The starting design is an antibody Fv modelled against an oxidoreductase molybdopterin binding domain-containing protein from Actinomycetes.

Target: MALLGDLARPTRLTVTALRAWPERDMDVSFECATSGVQRHRFRGPLLYDVLVAAGPAFGPAGRRDRLRFLITVTGLDGHLALLSWAEIDPDFCGAPVLLATWADGAPLDGPGPQLVVPQDRCGARHISGISAVRVAAHLPAPAG

Starting design: VH: QITLKESGPTLVKPTQTLTLTCTFSGFSLDTFFVFISWIRQPPGKALEWLASIFKKDLKDYNPSLKSRLTVTKDTSKNQVVLTMTNMDPVDTATYYCAREDQTAFDYWGQGTLVTVSS VL: DIQMTQSPSSLSTSVGDRVTITCRASQDIYNLLAWYQQKPGKAPKLLIYDADKLQSGVASRFSGSGSGTDFTFTISSLQPEDVATYFCQQSLSDPITFGQGTKLEIK

In silico complex, binder last:
Amino acid sequence: MALLGDLARPTRLTVTALRAWPERDMDVSFECATSGVQRHRFRGPLLYDVLVAAGPAFGPAGRRDRLRFLITVTGLDGHLALLSWAEIDPDFCGAPVLLATWADGAPLDGPGPQLVVPQDRCGARHISGISAVRVAAHLPAPAG
Amino acid sequence: QITLKESGPTLVKPTQTLTLTCTFSGFSLDTFFVFISWIRQPPGKALEWLASIFKKDLKDYNPSLKSRLTVTKDTSKNQVVLTMTNMDPVDTATYYCAREDQTAFDYWGQGTLVTVSS
Amino acid sequence: DIQMTQSPSSLSTSVGDRVTITCRASQDIYNLLAWYQQKPGKAPKLLIYDADKLQSGVASRFSGSGSGTDFTFTISSLQPEDVATYFCQQSLSDPITFGQGTKLEIK
């Protein structure tokens, strides 16, 4: 998968490379309109830990500058999910979102990493086969 | 001053095992986003990635060759070792070790030509 | 596997001319593309990374552009020392794959 956007250095990460970070095991439940309640066990690093290591280009305003950053996660099938930086940052919401390297007894080396959003009731943000994660400042539209 | 240098045999007979050593200096593999890779180039042909090794002794292999490849490292000697089993004349190539700094191979060894013939 | 197709396979042109080489990926690779120069008997030398970023120590006459599947490498004014083979490389997914190369010669 690719790490893109306002980063000190854009990069690629394979599932194998993601295992270089400390990994968490999580049991996650979510609801799906077509399949009902889904229960899965995931393992992987925190999205926050991986992205901090890539060096987001926060400006000099420090903590407040983080409020304008968005994270876009795109799957190989074109599915897309959006997160705010503050949603995953421990100084703010601190949600333990994972880039899973393992799911339900199987490694994800073939399918690719999966986004795990344990705070969500709906499973729609659990992007499978991640192709890109973009971190970028959201700039307000110019005043007319 | 980042350097990489390949060493090992230049002539190997079919079915034998090739062992190549990459000696590197000026950087560490204990850093996120830094890899050493083995890449080969048959005469007049495109480069082919073989394997990478990185932090925590993590490794990736080209799936088409995975059963024949082993990569290891010895950080006390700043060396990475490639082993490739069951060599065949089609494996004749120049073998490089190279550093990947995130998205590109920014430093390369000079390469070593390995000829596989009886 | 992501296939990388270069065009043209060879090119002969004059000193001072603008040179353009293209590279096409079989799927979206975003901006994860590098360009290399390789002279006979030598290892590749990185020129461009992330599609359009010039590697340190590389002459400013070299440039890159593109994203997604279509990428362009340009030499703004060809110099005699630029005679070489040029390769593109995708780094989005394993296996890492390279273009077949473009051999550049001077008339």

Numbering runs sequentially along each chain, and residues not marked heavy-chain or light-chain belong to the target. The heavy-chain loops cover the stretch from Arg9 to Trp21 and reach Ala53 and Ala54. The light-chain loops rest on strands carrying Met1, Ala2, Leu4, Ser131 and Ala132, and both chains meet at Arg12. All structures and binding effects here are computed predictions, not laboratory measurements.

## Light-chain S93L

Light-chain Ser93, in CDR-L3, has no consistent contact with the target. With leucine there, predicted affinity rises. The new side chain only grazes Leu76, so a little extra hydrophobic contact may help, though it is a thin explanation. This variant becomes the working design.

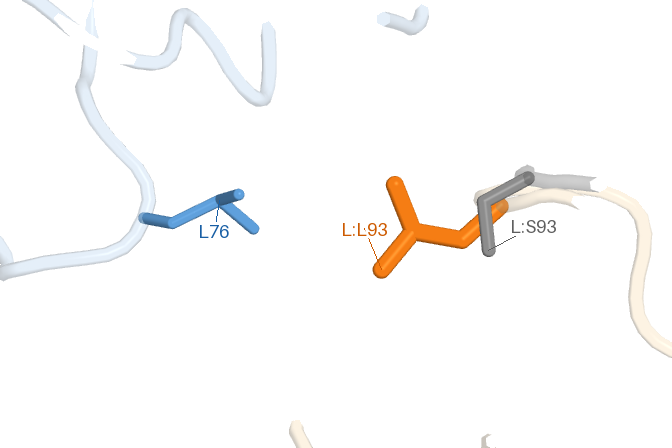
Light-chain S93L beside Leu76, with the old side chain gray, the new one orange and target residues blue. In every panel, a dashed line is a polar contact in that particular model; a bond that most other predictions lack is treated as absent in the text.

## Heavy-chain Q102L

In CDR-H3, heavy-chain Gln102 lies against Thr11 and hydrogen-bonds to it through its own backbone. Leucine makes the modelled interaction much weaker, and no reliable binding arrangement emerges. Since leucine could keep a backbone bond, the loss of the polar side-chain amide is a plausible cause.

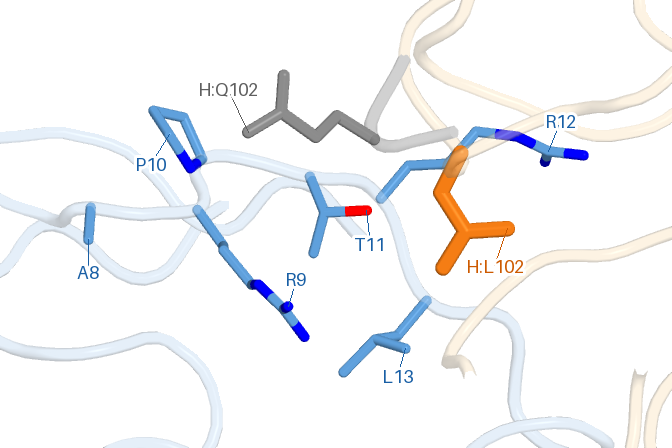
Heavy-chain Q102L overlaid on the earlier design's pose, beside Ala8 through Leu13.

## Light-chain L92I

Light-chain Leu92, in CDR-L3, brushes Met1, Ala2 and Ser131. Predicted affinity falls sharply with isoleucine, and the antibody's placement becomes uncertain. Such light contacts hardly explain this, although branching closer to the backbone might disturb the loop.

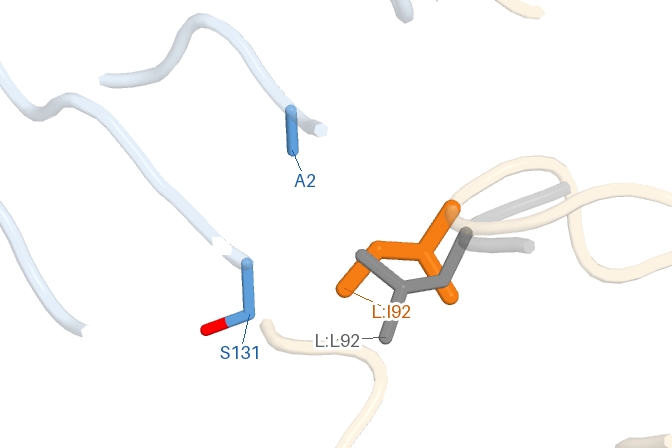
Light-chain L92I near Ala2 and Ser131.

## Heavy-chain F33K

The ring of heavy-chain Phe33, in CDR-H1, nestles among Thr11, Leu13, Trp21, Ala53 and Ala54. Lysine greatly weakens the modelled interaction, leaving no dependable pose. This largely nonpolar patch probably offers little to compensate for burying a charge.

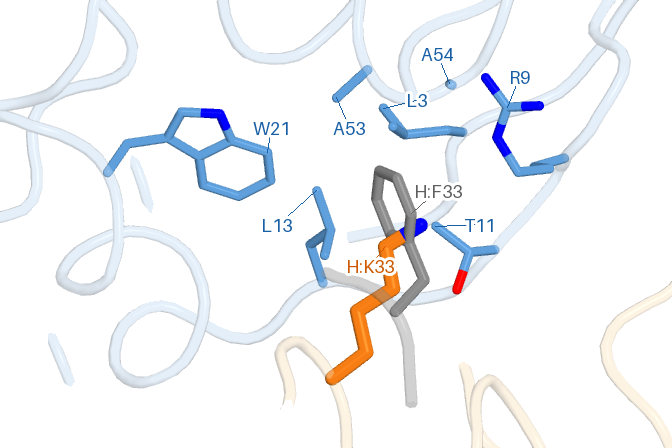
Heavy-chain F33K among Thr11, Leu13, Trp21, Ala53 and Ala54.

## Heavy-chain F32N+K56I

Heavy-chain Phe32, in CDR-H1, touches Ala20 and Trp21, while heavy-chain Lys56, in CDR-H2, rests on Ala20 and hydrogen-bonds to its backbone. With asparagine and isoleucine in their places, predicted affinity falls steeply and the complex is poorly defined. Losing either the aromatic packing or the hydrogen bond could be responsible.

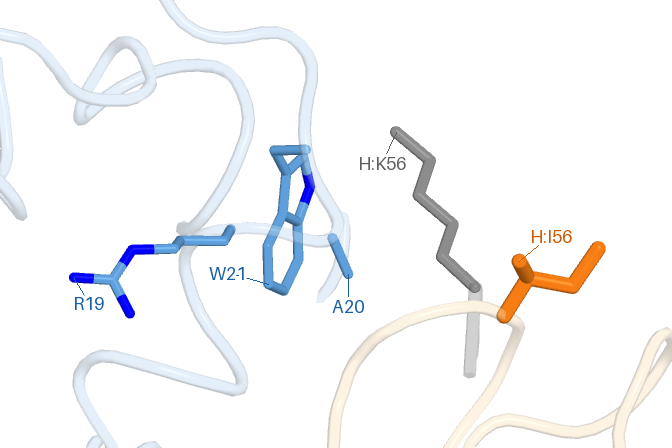
Heavy-chain K56I overlaid on the earlier design's pose, near Arg19, Ala20 and Trp21.

## Light-chain Y30N

Light-chain Tyr30, in CDR-L1, spreads over Leu4, Ser131 and Ala132 and hydrogen-bonds to Ser131. The modelled interaction gets far weaker with asparagine, and no clear pose remains. Asparagine can form hydrogen bonds, but is probably too short to span these strands as the ring does.

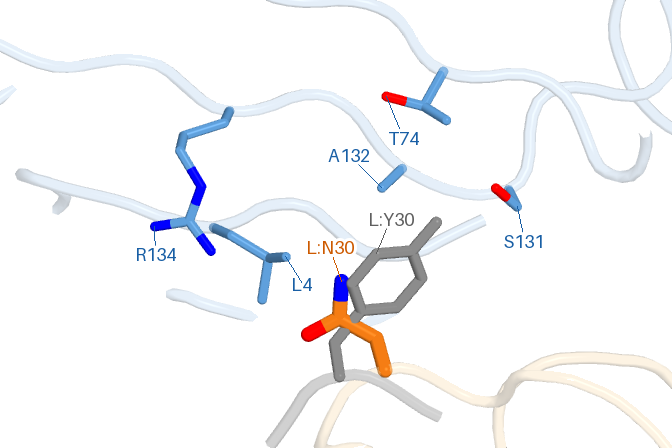
Light-chain Y30N facing Leu4, Ser131 and Ala132.

## Heavy-chain F35E

Heavy-chain Phe35, in CDR-H1, leans on the helical residue Ala17. When it becomes glutamate, the modelled interaction gets stronger. The carboxylate forms a salt bridge with Arg12, which may be worth more here than a ring against alanine. Heavy-chain Gln102 also gains contact with Arg9 and a hydrogen bond to the Pro10 backbone. The mutation joins the working design.

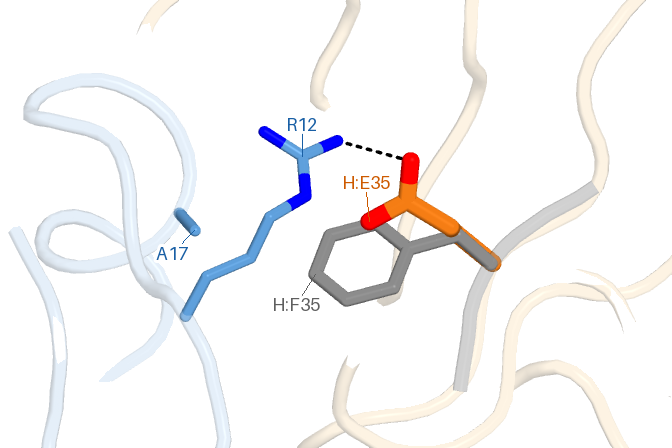
Heavy-chain F35E with Arg12 and Ala17.

## Heavy-chain F33L

Heavy-chain Phe33 now touches Arg9 as well as Thr11, Leu13, Trp21, Ala53 and Ala54. Leucine brings a large fall in predicted affinity. It merely skims Thr11 and Leu13, and heavy-chain Gln102 loses its Arg9 and Pro10 contacts. Hydrophobicity alone seems insufficient: the patch likely needs the reach and flat face of the ring.

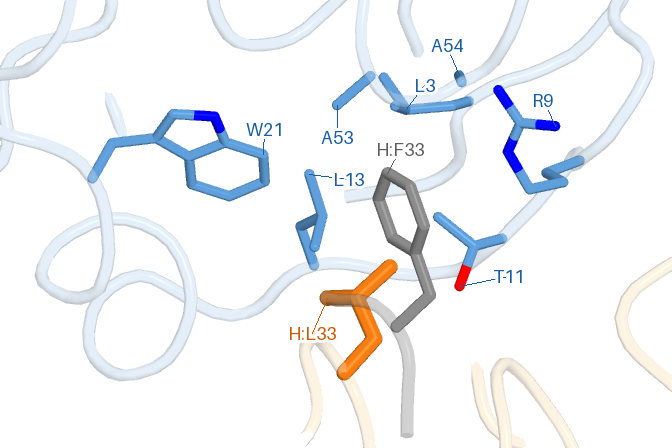
Heavy-chain F33L amid Arg9, Thr11, Leu13, Trp21, Ala53 and Ala54.

## Light-chain L92W+D94Q

In CDR-L3, light-chain Leu92 contacts Met1 and Ala2 and shares a backbone hydrogen bond with Met1, while light-chain Asp94 forms a salt bridge with Arg12. Tryptophan and glutamine together leave the modelled interaction much weaker, without a trustworthy pose. The bulky indole may crowd the strand, or the missing negative charge may matter more.

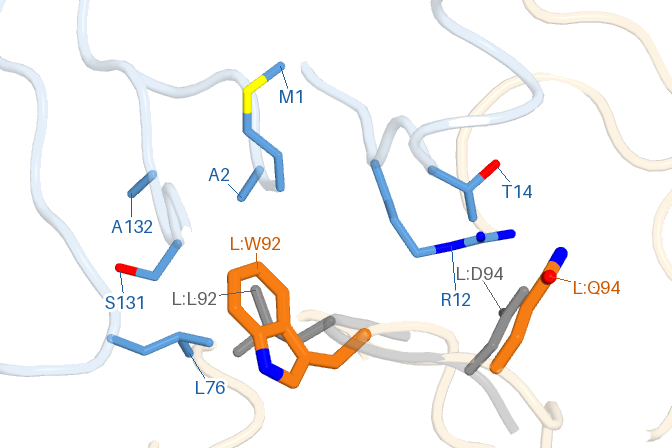
Light-chain L92W+D94Q near Met1, Ala2 and Arg12.

## Heavy-chain F33Y+L58Y

Heavy-chain Phe33 occupies the patch around Leu13 and Trp21, and heavy-chain Leu58, in CDR-H2, lies along Thr16, Arg19 and Ala20. Predicted affinity falls a long way when both become tyrosine, and the binding geometry is unresolved. A buried hydroxyl at the first site or excess bulk at the second could explain it.

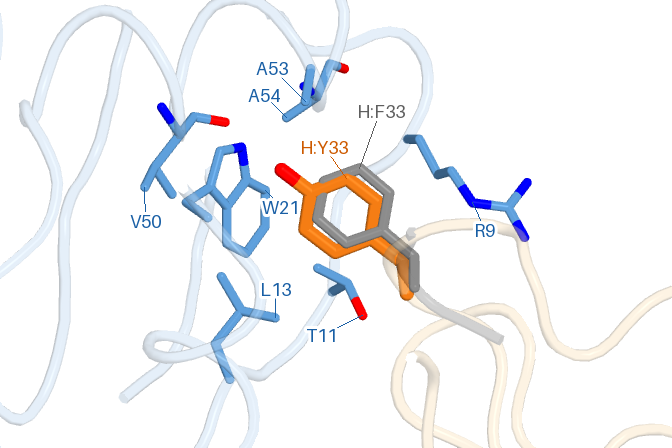
Heavy-chain F33Y beside Leu13, Trp21, Val50, Ala53 and Ala54.

## Light-chain L32P+S91Y

Light-chain Leu32, in CDR-L1, contacts Ala2 and Arg12, and light-chain Ser91, in CDR-L3, just reaches Arg12. With proline and tyrosine, the modelled interaction gets far weaker and the antibody cannot be placed reliably. Proline might distort its loop, and tyrosine might crowd Arg12, but the pair does not separate these effects.

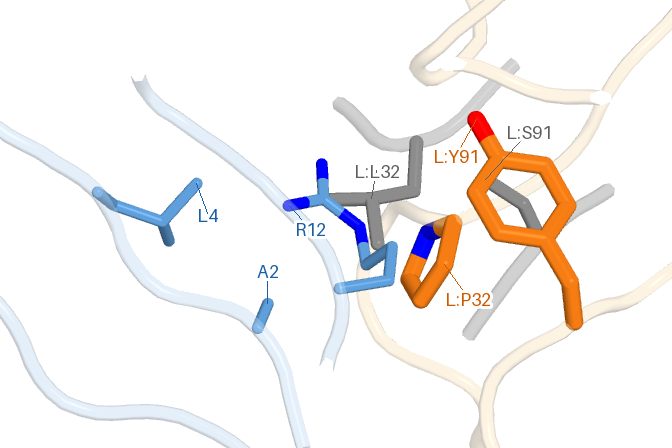
Light-chain L32P+S91Y with Ala2, Leu4 and Arg12.

## Heavy-chain F33Q+Q102W

Heavy-chain Phe33 and heavy-chain Gln102 both touch Arg9 and Thr11; the former also fills the nonpolar patch, and the latter hydrogen-bonds to Pro10 and Thr11. Changing them to glutamine and tryptophan sharply lowers predicted affinity. No convincing complex appears, perhaps because the ring packing and the bond to Pro10 are removed together.

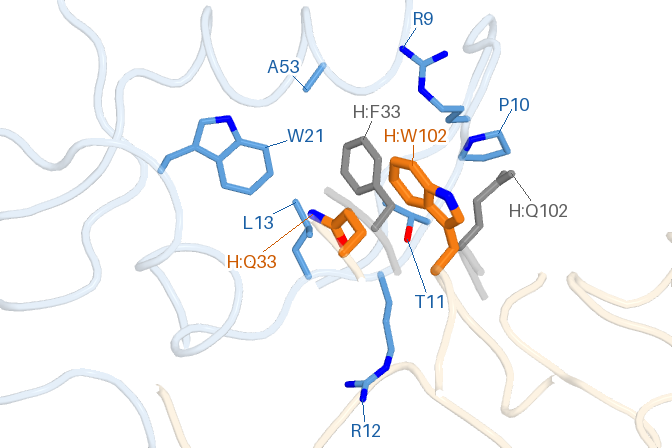
Heavy-chain F33Q+Q102W around Arg9 through Leu13, Trp21 and Ala53.

## Heavy-chain F54L+E100L

Heavy-chain Phe54, in CDR-H2, covers Thr16 and Ala17, while heavy-chain Glu100, in CDR-H3, presses against Arg12 and forms a salt bridge with it. With leucine at both, the modelled interaction gets much stronger.

Heavy-chain Leu54 keeps only the Ala17 contact, heavy-chain Leu100 grazes Arg12, and heavy-chain Glu35 loses its salt bridge, so the contacts do not explain the gain. Perhaps the acidic groups around Arg12 were too crowded, or a smaller side chain suits the helix. Neither mutation can be credited alone, and both enter the working design.

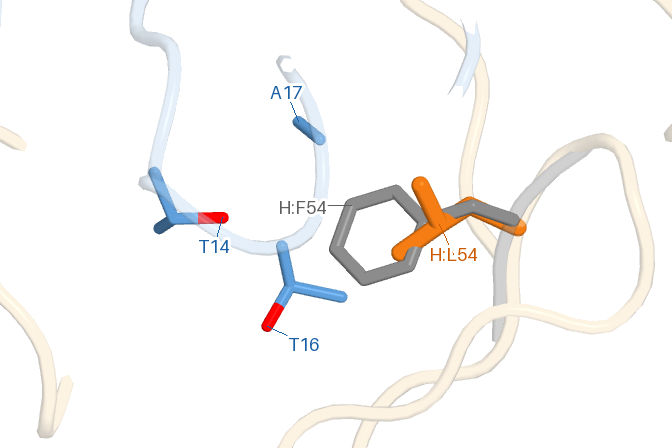
Heavy-chain F54L next to Thr14, Thr16 and Ala17.

## Heavy-chain F33Q+L58I

Heavy-chain Phe33 still fills its patch, and heavy-chain Leu58 still meets Thr16, Arg19 and Ala20. Predicted affinity falls heavily with glutamine and isoleucine. Heavy-chain Gln33 touches Arg9 and Thr11 and hydrogen-bonds to the Arg9 backbone, but abandons Leu13, Trp21, Ala53 and Ala54. Heavy-chain Ile58 misses Arg19, and neighbouring heavy-chain residues lose Ala20. The lost packing probably outweighs both the new bond and a restored salt bridge from heavy-chain Glu35 to Arg12.

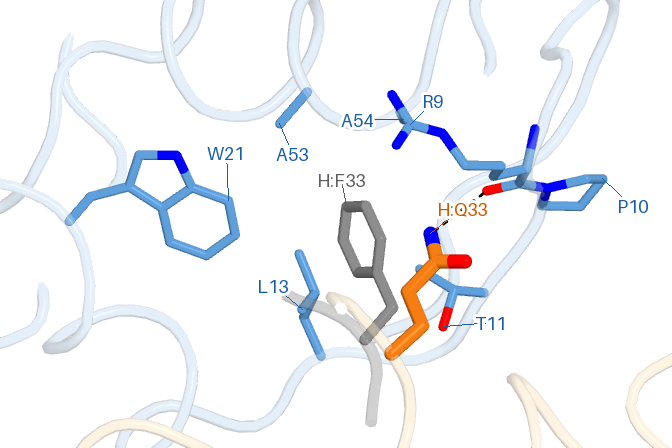
Heavy-chain F33Q near Arg9, Thr11, Leu13 and Trp21.

## Heavy-chain Q102W + light-chain I96F

Heavy-chain Gln102 engages Arg9, Pro10 and Thr11, and light-chain Ile96, in CDR-L3, sits against Arg12. The modelled interaction gets weaker with the two aromatic replacements. Heavy-chain Trp102 reaches Ala54 but lacks the bond to Pro10, while light-chain Phe96 keeps contact with Arg12. Light-chain Tyr30 also loses Ser131. These losses may outweigh the gains, which include a salt bridge from heavy-chain Asp101 to Arg9.

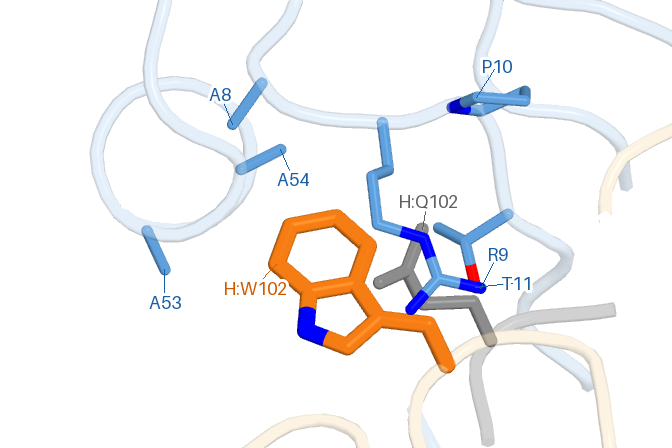
Heavy-chain Q102W alongside Arg9, Pro10, Thr11 and Ala54.

## Light-chain L32M

Light-chain Leu32 rests against Ala2 and Arg12. Methionine leaves predicted affinity essentially unchanged. It touches the same residues, suggesting that a similarly sized nonpolar side chain does the same job. Heavy-chain Gln102 adds a backbone hydrogen bond with Arg12, to no evident benefit. The working design keeps leucine.

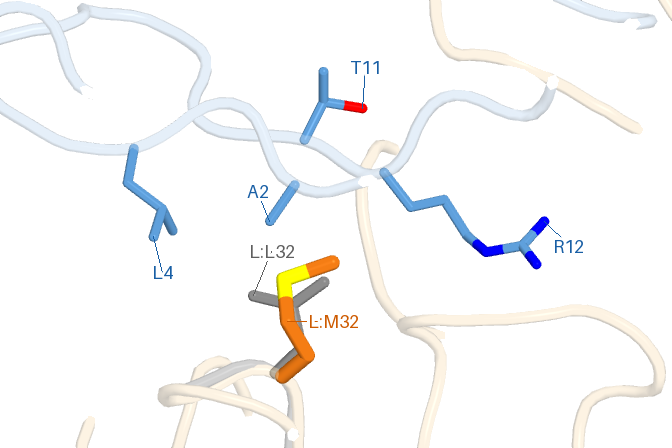
Light-chain L32M with Ala2, Leu4, Thr11 and Arg12.

## What the predictions favor

The best design of the series carries light-chain S93L and heavy-chain F35E+F54L+E100L. Its predicted affinity is far above that of the starting design, and its interface is modelled with confidence.

Final design: VH: QITLKESGPTLVKPTQTLTLTCTFSGFSLDTFFVEISWIRQPPGKALEWLASILKKDLKDYNPSLKSRLTVTKDTSKNQVVLTMTNMDPVDTATYYCARLDQTAFDYWGQGTLVTVSS VL: DIQMTQSPSSLSTSVGDRVTITCRASQDIYNLLAWYQQKPGKAPKLLIYDADKLQSGVASRFSGSGSGTDFTFTISSLQPEDVATYFCQQSLLDPITFGQGTKLEIK

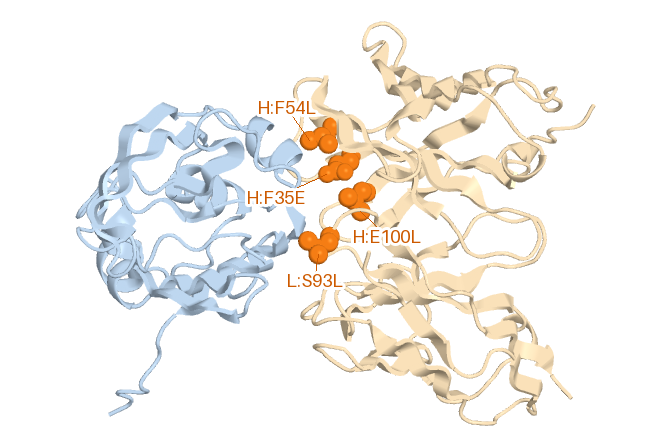
The whole final complex, with the target pale blue, the antibody pale orange and side chains that differ from the start as orange spheres.

The predictions favor an aromatic anchor on each chain: heavy-chain Phe33 in the patch around Leu13 and Trp21, and light-chain Tyr30 across Leu4, Ser131 and Ala132. They also prefer heavy-chain Gln102, whose amide can reach the Pro10 backbone, and leucines at light-chain positions 92 and 93.

Along the helix from Thr16 to Ala20, the favored design packs heavy-chain Phe32, heavy-chain Leu54 and heavy-chain Leu58, though the evidence for each comes from paired mutations. Arg12 appears well served by a salt bridge from light-chain Asp94 amid nonpolar neighbours. Glutamate is preferred to phenylalanine at heavy-chain position 35, although its salt bridge is absent from the final model.

The clearest changes to avoid, going by these predictions, are a charged or smaller replacement for heavy-chain Phe33, a short one for light-chain Tyr30, isoleucine for light-chain Leu92, and a hydrophobic substitute for heavy-chain Gln102.